The target was a nitroreductase domain-containing protein from Actinomycetota.

Target sequence: MGEKGAAGDNISFLLSLRAVREFRPDPVPEKVIGDILEVARLSGSASNKQPWEFVVVRDLATLRALAAVKGYAYHLKDAPLGIVPVMAGEREEQESYDEGRLCERIMLAAKAHGVGSSIGWFVGGGVAEVKELLGIPQQRRVRSAISLGYPDRAARRRRGAPARKPLSEIVHEERYG

Starting minibinder: GLSEEEKQALVEALEKVLAKLQHVHDTTDDDEDIQAVAKELEALKKIYEEEGGTQEAKEFIFALEHAIN

This is the structural model for those sequences.
């Protein structure tokens, strides 16, 4: 088998990422969770601060409680797995940037194993409720949760990918304009 | 700017839009219904951008903007 690296296959993989909000009940294998967390652990961060920790939630009652929190994380209710990033709570702008990079890596790592995922967000008093539910210190920043599971194809009715602006409208050569 | 009562009303309106999005995702999940939710969000965002609002309104807008896609 003399195949070289597959840049085209890798690019197609990156292009294929889509949010999945309906899941089969099958558990995500522990090896897959380990791979996902290893990819998350090795994310880049401002000054290598690595301002993240993760609460990994498999308990269905806990997932359903999180899904009911004020915000938009309802898709956790029937997910076999949730991952809640817990940021240090020291520098909002840097941590928000690092969190975005991190969450995308988690979703891509899941996709590499055929595991669908979607990001939910907690709002206002919901943030405090999540911290209470999961035992997270008040000073830490919690904004999002990632639901994960194998896609439920029978329930899927989602439209195609949202339209994107053509490259000619968003790419500028040498100077803006 | 908005009065305190108006700021709270904006938050409540955003919360209602979020509930509508959840309903659409739970039922039809089609482009027409998503676009209707997006249109409602854009109207409320314009109020927020022009008049200001609370941190909670900002957080709802953030959540809605990312969840719609």

All structures and binding effects here were computed, not measured, and may be mistaken.

## Design 1: I34W

I34W enlarged a residue in binder helix 2 that had no consistent contact with the target. Predicted binding was weaker, so the starting design was kept. The variant could not be placed reliably on the target, and the contacts did not explain why.

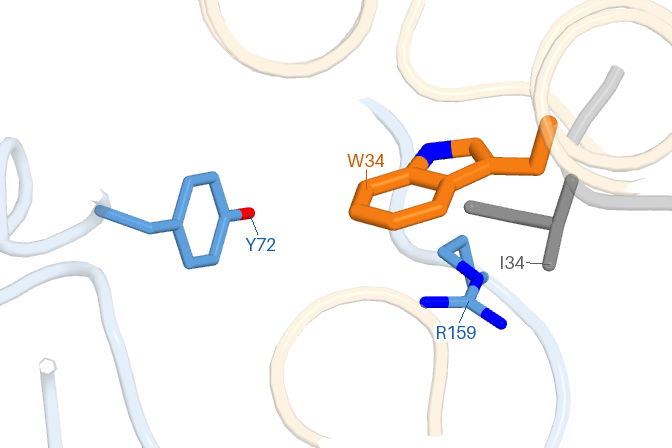
I34W near target Y72 and R159, with the old side chain gray, the new one orange and target residues blue. Dashes in these pictures mark polar contacts in a single prediction; the description keeps to bonds found in a majority of the models.

## Design 2: D29P

D29P replaced a binder loop aspartate that lay against target R158 and formed a salt bridge with it. The mutation was predicted to diminish binding and was dropped. No dependable binding pose emerged. Proline both removes the charge and restricts the backbone, and either could have hurt.

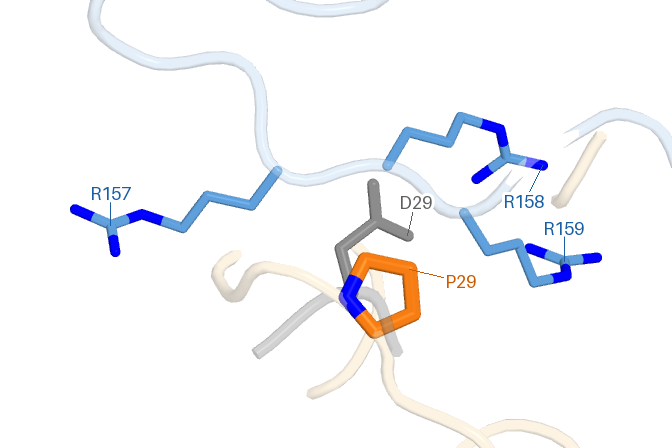
D29P overlaid on the earlier pose, with target R157, R158 and R159.

## Design 3: D26E

D26E lengthened an acidic side chain in binder helix 1 that only grazed target Y74 and K77. Predicted binding was much stronger, making this the best design so far.

Binder E26 rested against target Y74 and formed a salt bridge with K77. Nearby, binder Q22 gained packing and a backbone hydrogen bond with target Y72. The extra methylene probably let the same negative charge reach the lysine while giving the tyrosine ring more surface to lie against.

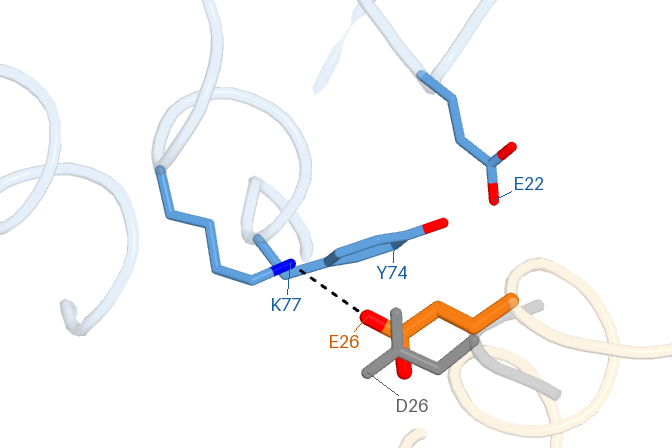
D26E with target E22, Y74 and K77.

## Design 4: E15Q+E26F

E15Q+E26F removed two charges from binder helix 1: E15 had brushed target K70, and E26 had engaged target Y74 and K77. By the model, this design was far less likely to bind, and neither mutation was kept. Its placement was uncertain. Losing the K77 salt bridge was a plausible cause, though neither mutation was tested alone.

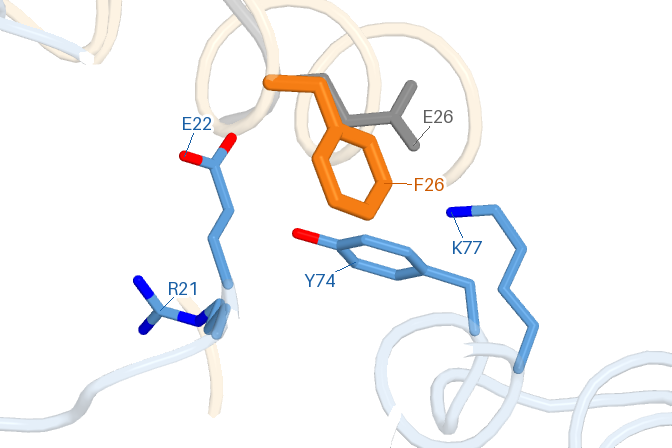
E26F overlaid on the earlier pose, with target R21, E22, Y74 and K77.

## Design 5: L18A+T27E

In binder helix 1, L18A+T27E trimmed a leucine that sat against target G71 and Y72 and put a charge at a position with no stable target contact. The pair was superior by the score and joined D26E in the best design so far.

Binder A18 only skimmed target Y72, and binder E27 found no steady partner. Elsewhere, binder E15 gained a salt bridge to target K70, binder E56 packed against that lysine, and binder F60 reached target G71. A smaller residue at 18 may have let its neighbors settle around this target loop, but the two mutations' effects could not be separated.

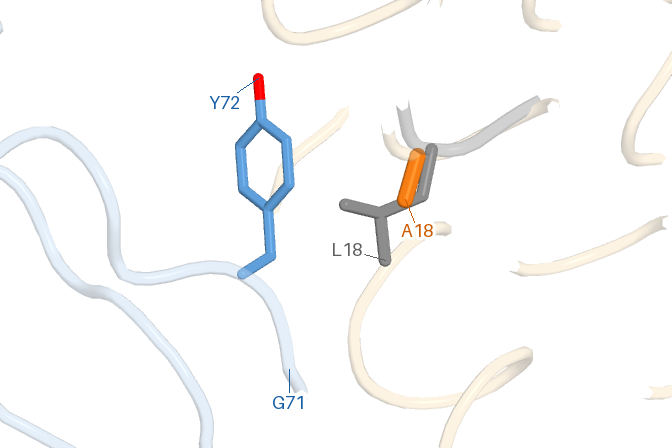
L18A with target G71 and Y72.

## Design 6: E59L

E59L changed a glutamate in binder helix 3 that contacted target V123 and hydrogen-bonded to the backbone of G124. Predicted binding was much weaker, and the glutamate stayed.

Leucine hardly reached target V123. Binder F62 also lost contact with target R143, as did binder H66 and A67 with target W121. A leucine side chain cannot accept a hydrogen bond, so the helix may have lost an anchor.

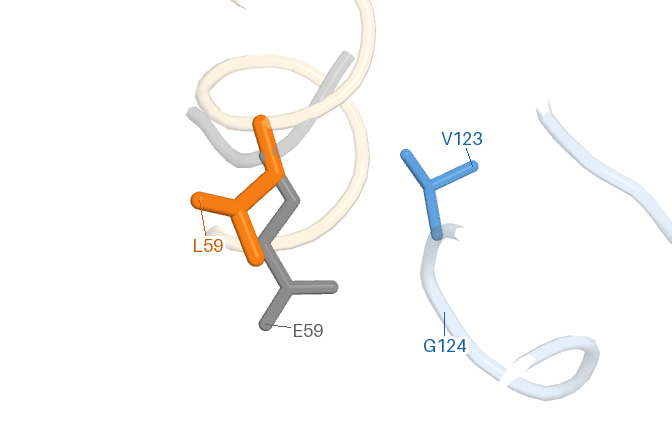
E59L with target V123 and G124.

## Design 7: L21Y+F62V

L21Y+F62V altered binder helices 1 and 3. L21 had packed against target Y72 and made a backbone hydrogen bond to it, while binder F62 had lain against target W121 and R143. The design was far inferior by the score and was set aside.

The model found no convincing pose. Tyrosine may have crowded target Y72, and valine may have covered too little of W121, but their separate contributions were unknown.

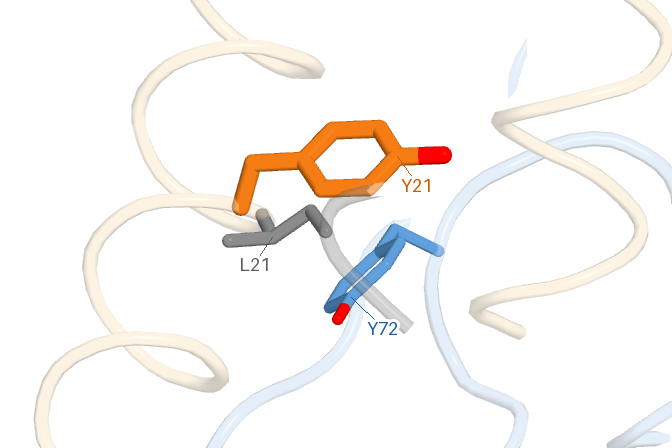
L21Y overlaid on the earlier pose, with target Y72.

## Design 8: E15R

E15R reversed the charge of a binder helix 1 residue that formed a salt bridge with target K70. Predicted binding was about the same, and the mutation was not carried forward. The arginine put a positive charge near the lysine with little apparent cost, suggesting that the original salt bridge contributed little, as is common between flexible surface side chains.

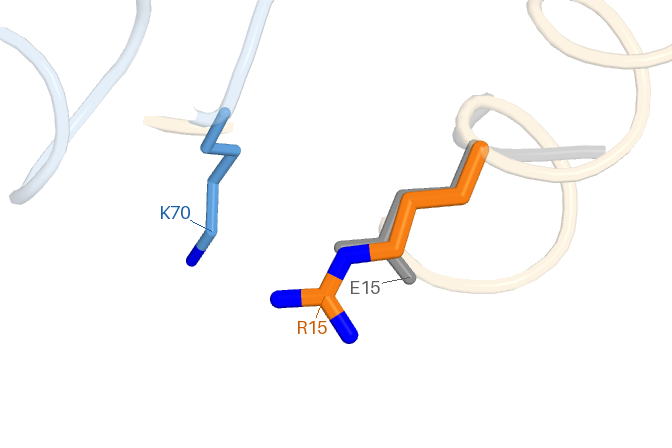
E15R with target K70.

## Design 9: E59V

E59V put a short, branched side chain in binder helix 3, where glutamate had touched target V123 and bonded to the G124 backbone. It was predicted to diminish binding and was not kept.

Valine lay against target W121 instead. Binder E15 gained packing with target K70, but binder Q22, H25 and F60 lost theirs with target Y72, Y74 and K70, respectively. As with leucine, nonpolar contact apparently could not replace the hydrogen bond.

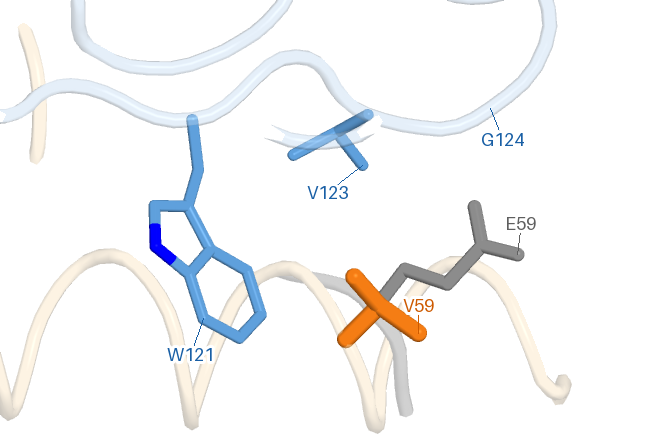
E59V with target W121, V123 and G124.

## Design 10: E26Y+N69E

E26Y+N69E replaced the binder glutamate that met target Y74 and K77, along with the C-terminal asparagine, which made a backbone hydrogen bond to target R158. The model rated this design less likely to bind, and both mutations were dropped.

Binder Y26 made only glancing contact with target E22 and Y74, while binder E69 and D29 each formed a salt bridge with target R21. These additions may have failed to offset the lost K77 pairing, consistent with the other design carrying an aromatic residue at 26.

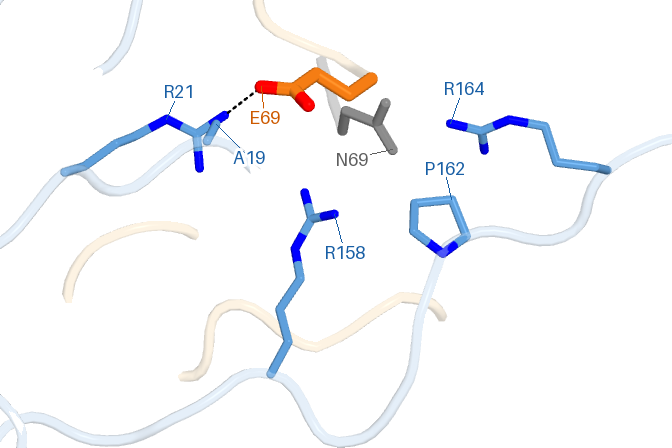
N69E with target A19, R21, R158, P162 and R164.

## Design 11: H25M

H25M removed a histidine in binder helix 1 that hydrogen-bonded to target R21 and Y72 and nestled against both, as well as Y74. Predicted binding was far weaker, so histidine was retained. The variant had no reliable pose. Methionine offers similar bulk, but probably could not stand in for a flat ring able to both donate and accept hydrogen bonds.

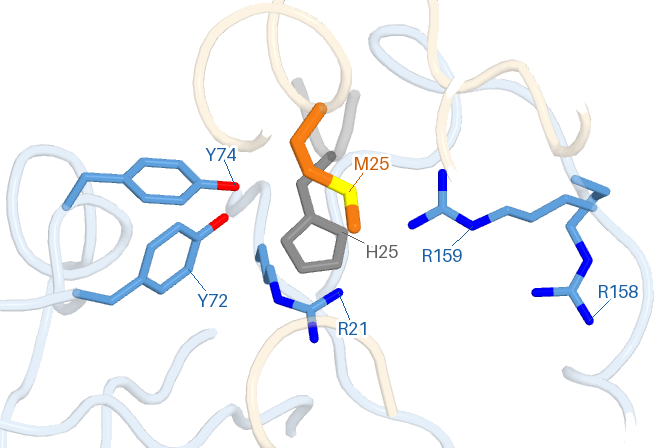
H25M with target R21, Y72, Y74, R158 and R159.

## Design 12: Q22N+E56D

Q22N+E56D shortened two binder side chains. Q22, in helix 1, had contacted target Y72 and Y74. Binder E56, in helix 3, had touched target K70 and G124 and formed a salt bridge with the lysine. The pair was inferior by the score and was discarded.

Binder N22 kept the contact with target Y74 and a backbone hydrogen bond to Y72, but stopped packing against Y72. Binder D56 kept only the salt bridge, and binder L21 lost its backbone hydrogen bond to target Y72. Length probably mattered for packing at one or both positions.

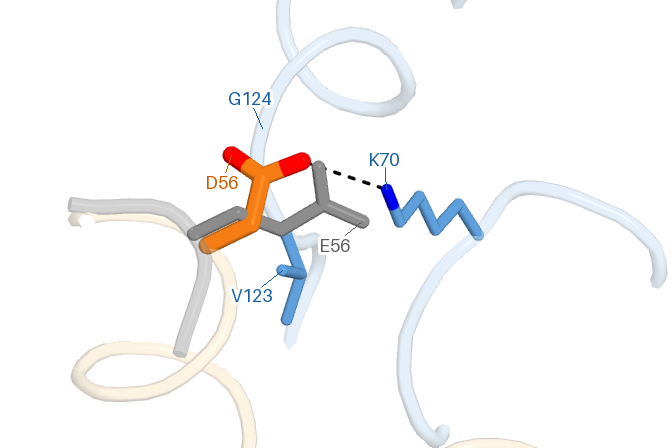
E56D with target K70, V123 and G124.

## Design 13: L21R

L21R introduced a charge in binder helix 1, where leucine had packed against target Y72 and made a backbone hydrogen bond to it. The mutation was predicted to diminish binding sharply, and leucine stayed. The model could not settle on a pose. Together with the design containing L21Y, this suggested that larger, more polar side chains fit poorly here.

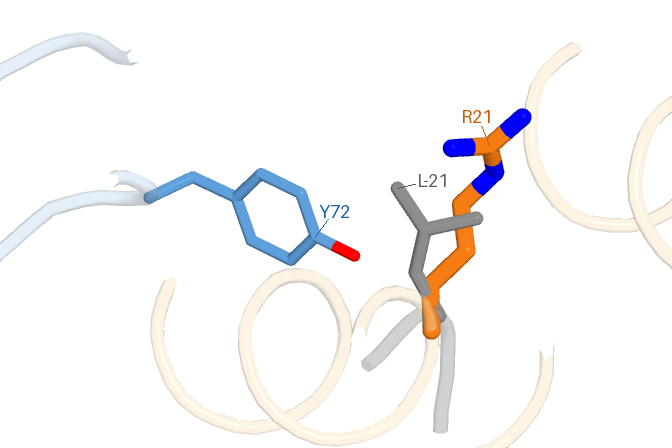
L21R overlaid on the earlier pose, with target Y72.

## Design 14: D31Q+I34Y

D31Q+I34Y changed binder helix 2. D31 had touched target R158 and G160 and shared a backbone-to-backbone hydrogen bond with R159, while binder I34 had grazed target R158. The design was about level by the score, leaving the best design so far unchanged.

Binder Q31 had no lasting contact, and binder Y34 only brushed target R159. Binder D29 and N69 lost their salt bridge and hydrogen bond, respectively, to target R158. These individual links to the arginine-rich loop therefore seemed dispensable.

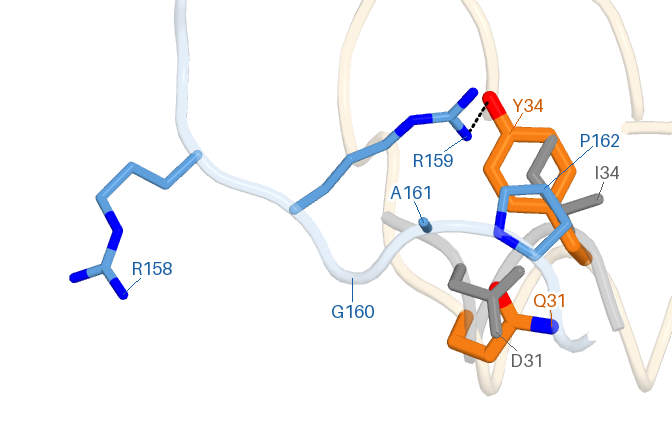
D31Q+I34Y with target R158, R159, G160, A161 and P162.

## Design 15: E15N

E15N shortened and neutralized the binder helix 1 glutamate that paired with target K70. By the model, binding was about as likely as before, and the mutation was not adopted.

Asparagine made no steady contact. Binder D29 switched its salt bridge from target R158 to R159, and binder N69 lost its hydrogen bond to target R158. As with E15R, the charge at binder position 15 appeared to matter little.

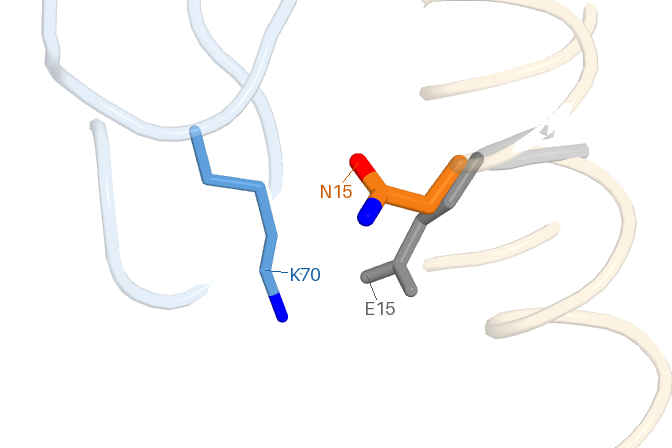
E15N with target K70.

## Design 16: F62A

F62A removed an aromatic ring in binder helix 3 that lay against target W121 and R143. Predicted binding was weaker, and phenylalanine was kept.

Alanine still touched target W121 but not R143. Binder H66 gained contact with target I119, while binder Q22, E59 and A67 lost packing with target Y72, V123 and W121, respectively. The ring probably helped seat the helix by spanning the tryptophan and arginine.

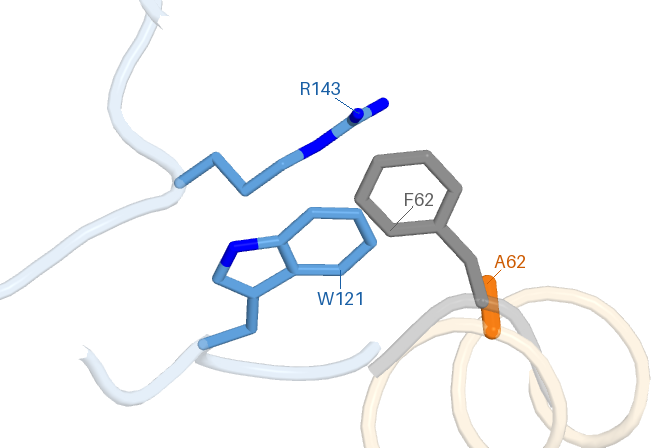
F62A with target W121 and R143.

## Design 17: F60W

F60W enlarged an aromatic residue in binder helix 3 that rested against target K70, G71 and V123. It was predicted to boost binding and was carried forward.

Tryptophan met the same target residues. Meanwhile, binder E15 lost its salt bridge to target K70, binder H25 its packing with target Y74, and binder N69 its hydrogen bond to target R158. The broader ring may have filled the space between the two target loops better, though the contacts alone did not explain the gain.

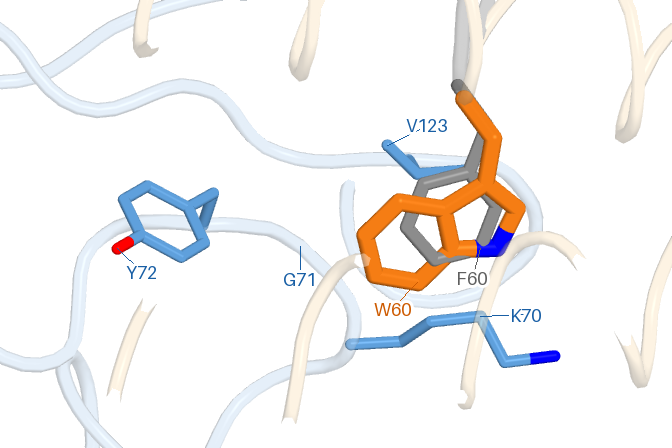
F60W with target K70, G71, Y72 and V123.

## What the predictions favored

The best design overall was D26E+L18A+T27E+F60W, with a confidently modelled interface and much stronger predicted binding than the start.

Final sequence: GLSEEEKQALVEALEKVAAKLQHVHEETDDDEDIQAVAKELEALKKIYEEEGGTQEAKEWIFALEHAIN

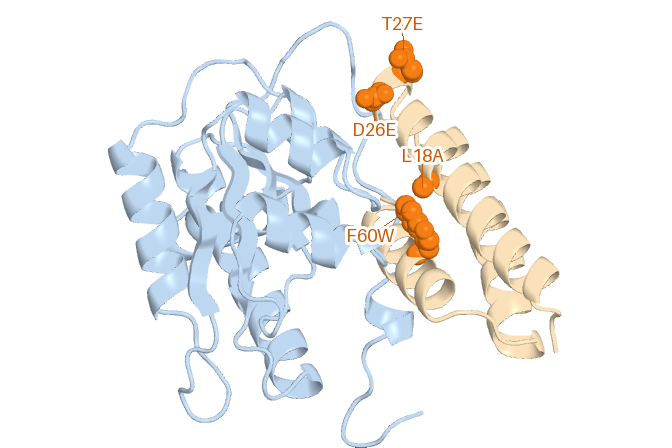
The final complex, with the target pale blue, the binder pale orange and side chains that differ from the start as orange spheres.

The predictions favored an interface carried by binder helices 1 and 3. In helix 1, this meant a compact nonpolar L21 against target Y72, a hydrogen-bonding H25 at target R21 and Y72, and an acid at binder position 26 long enough to reach target K77. In helix 3, it meant E59 to bond with the target G124 backbone, a broad aromatic W60 against target K70, G71 and V123, and an aromatic F62 across target W121 and R143. Binder Q22 and E56 were preferred, as a pair, over their shorter counterparts.

Binder position 15 tolerated changes in charge, and individual links to target R158 could be lost. The predictions argued against nonpolar replacements at binder positions 25 and 59, smaller residues at 62, arginine at 21, proline at 29 and tryptophan at 34. Aromatic residues at 21 and 26 also looked unfavorable, although they were tried only alongside other mutations.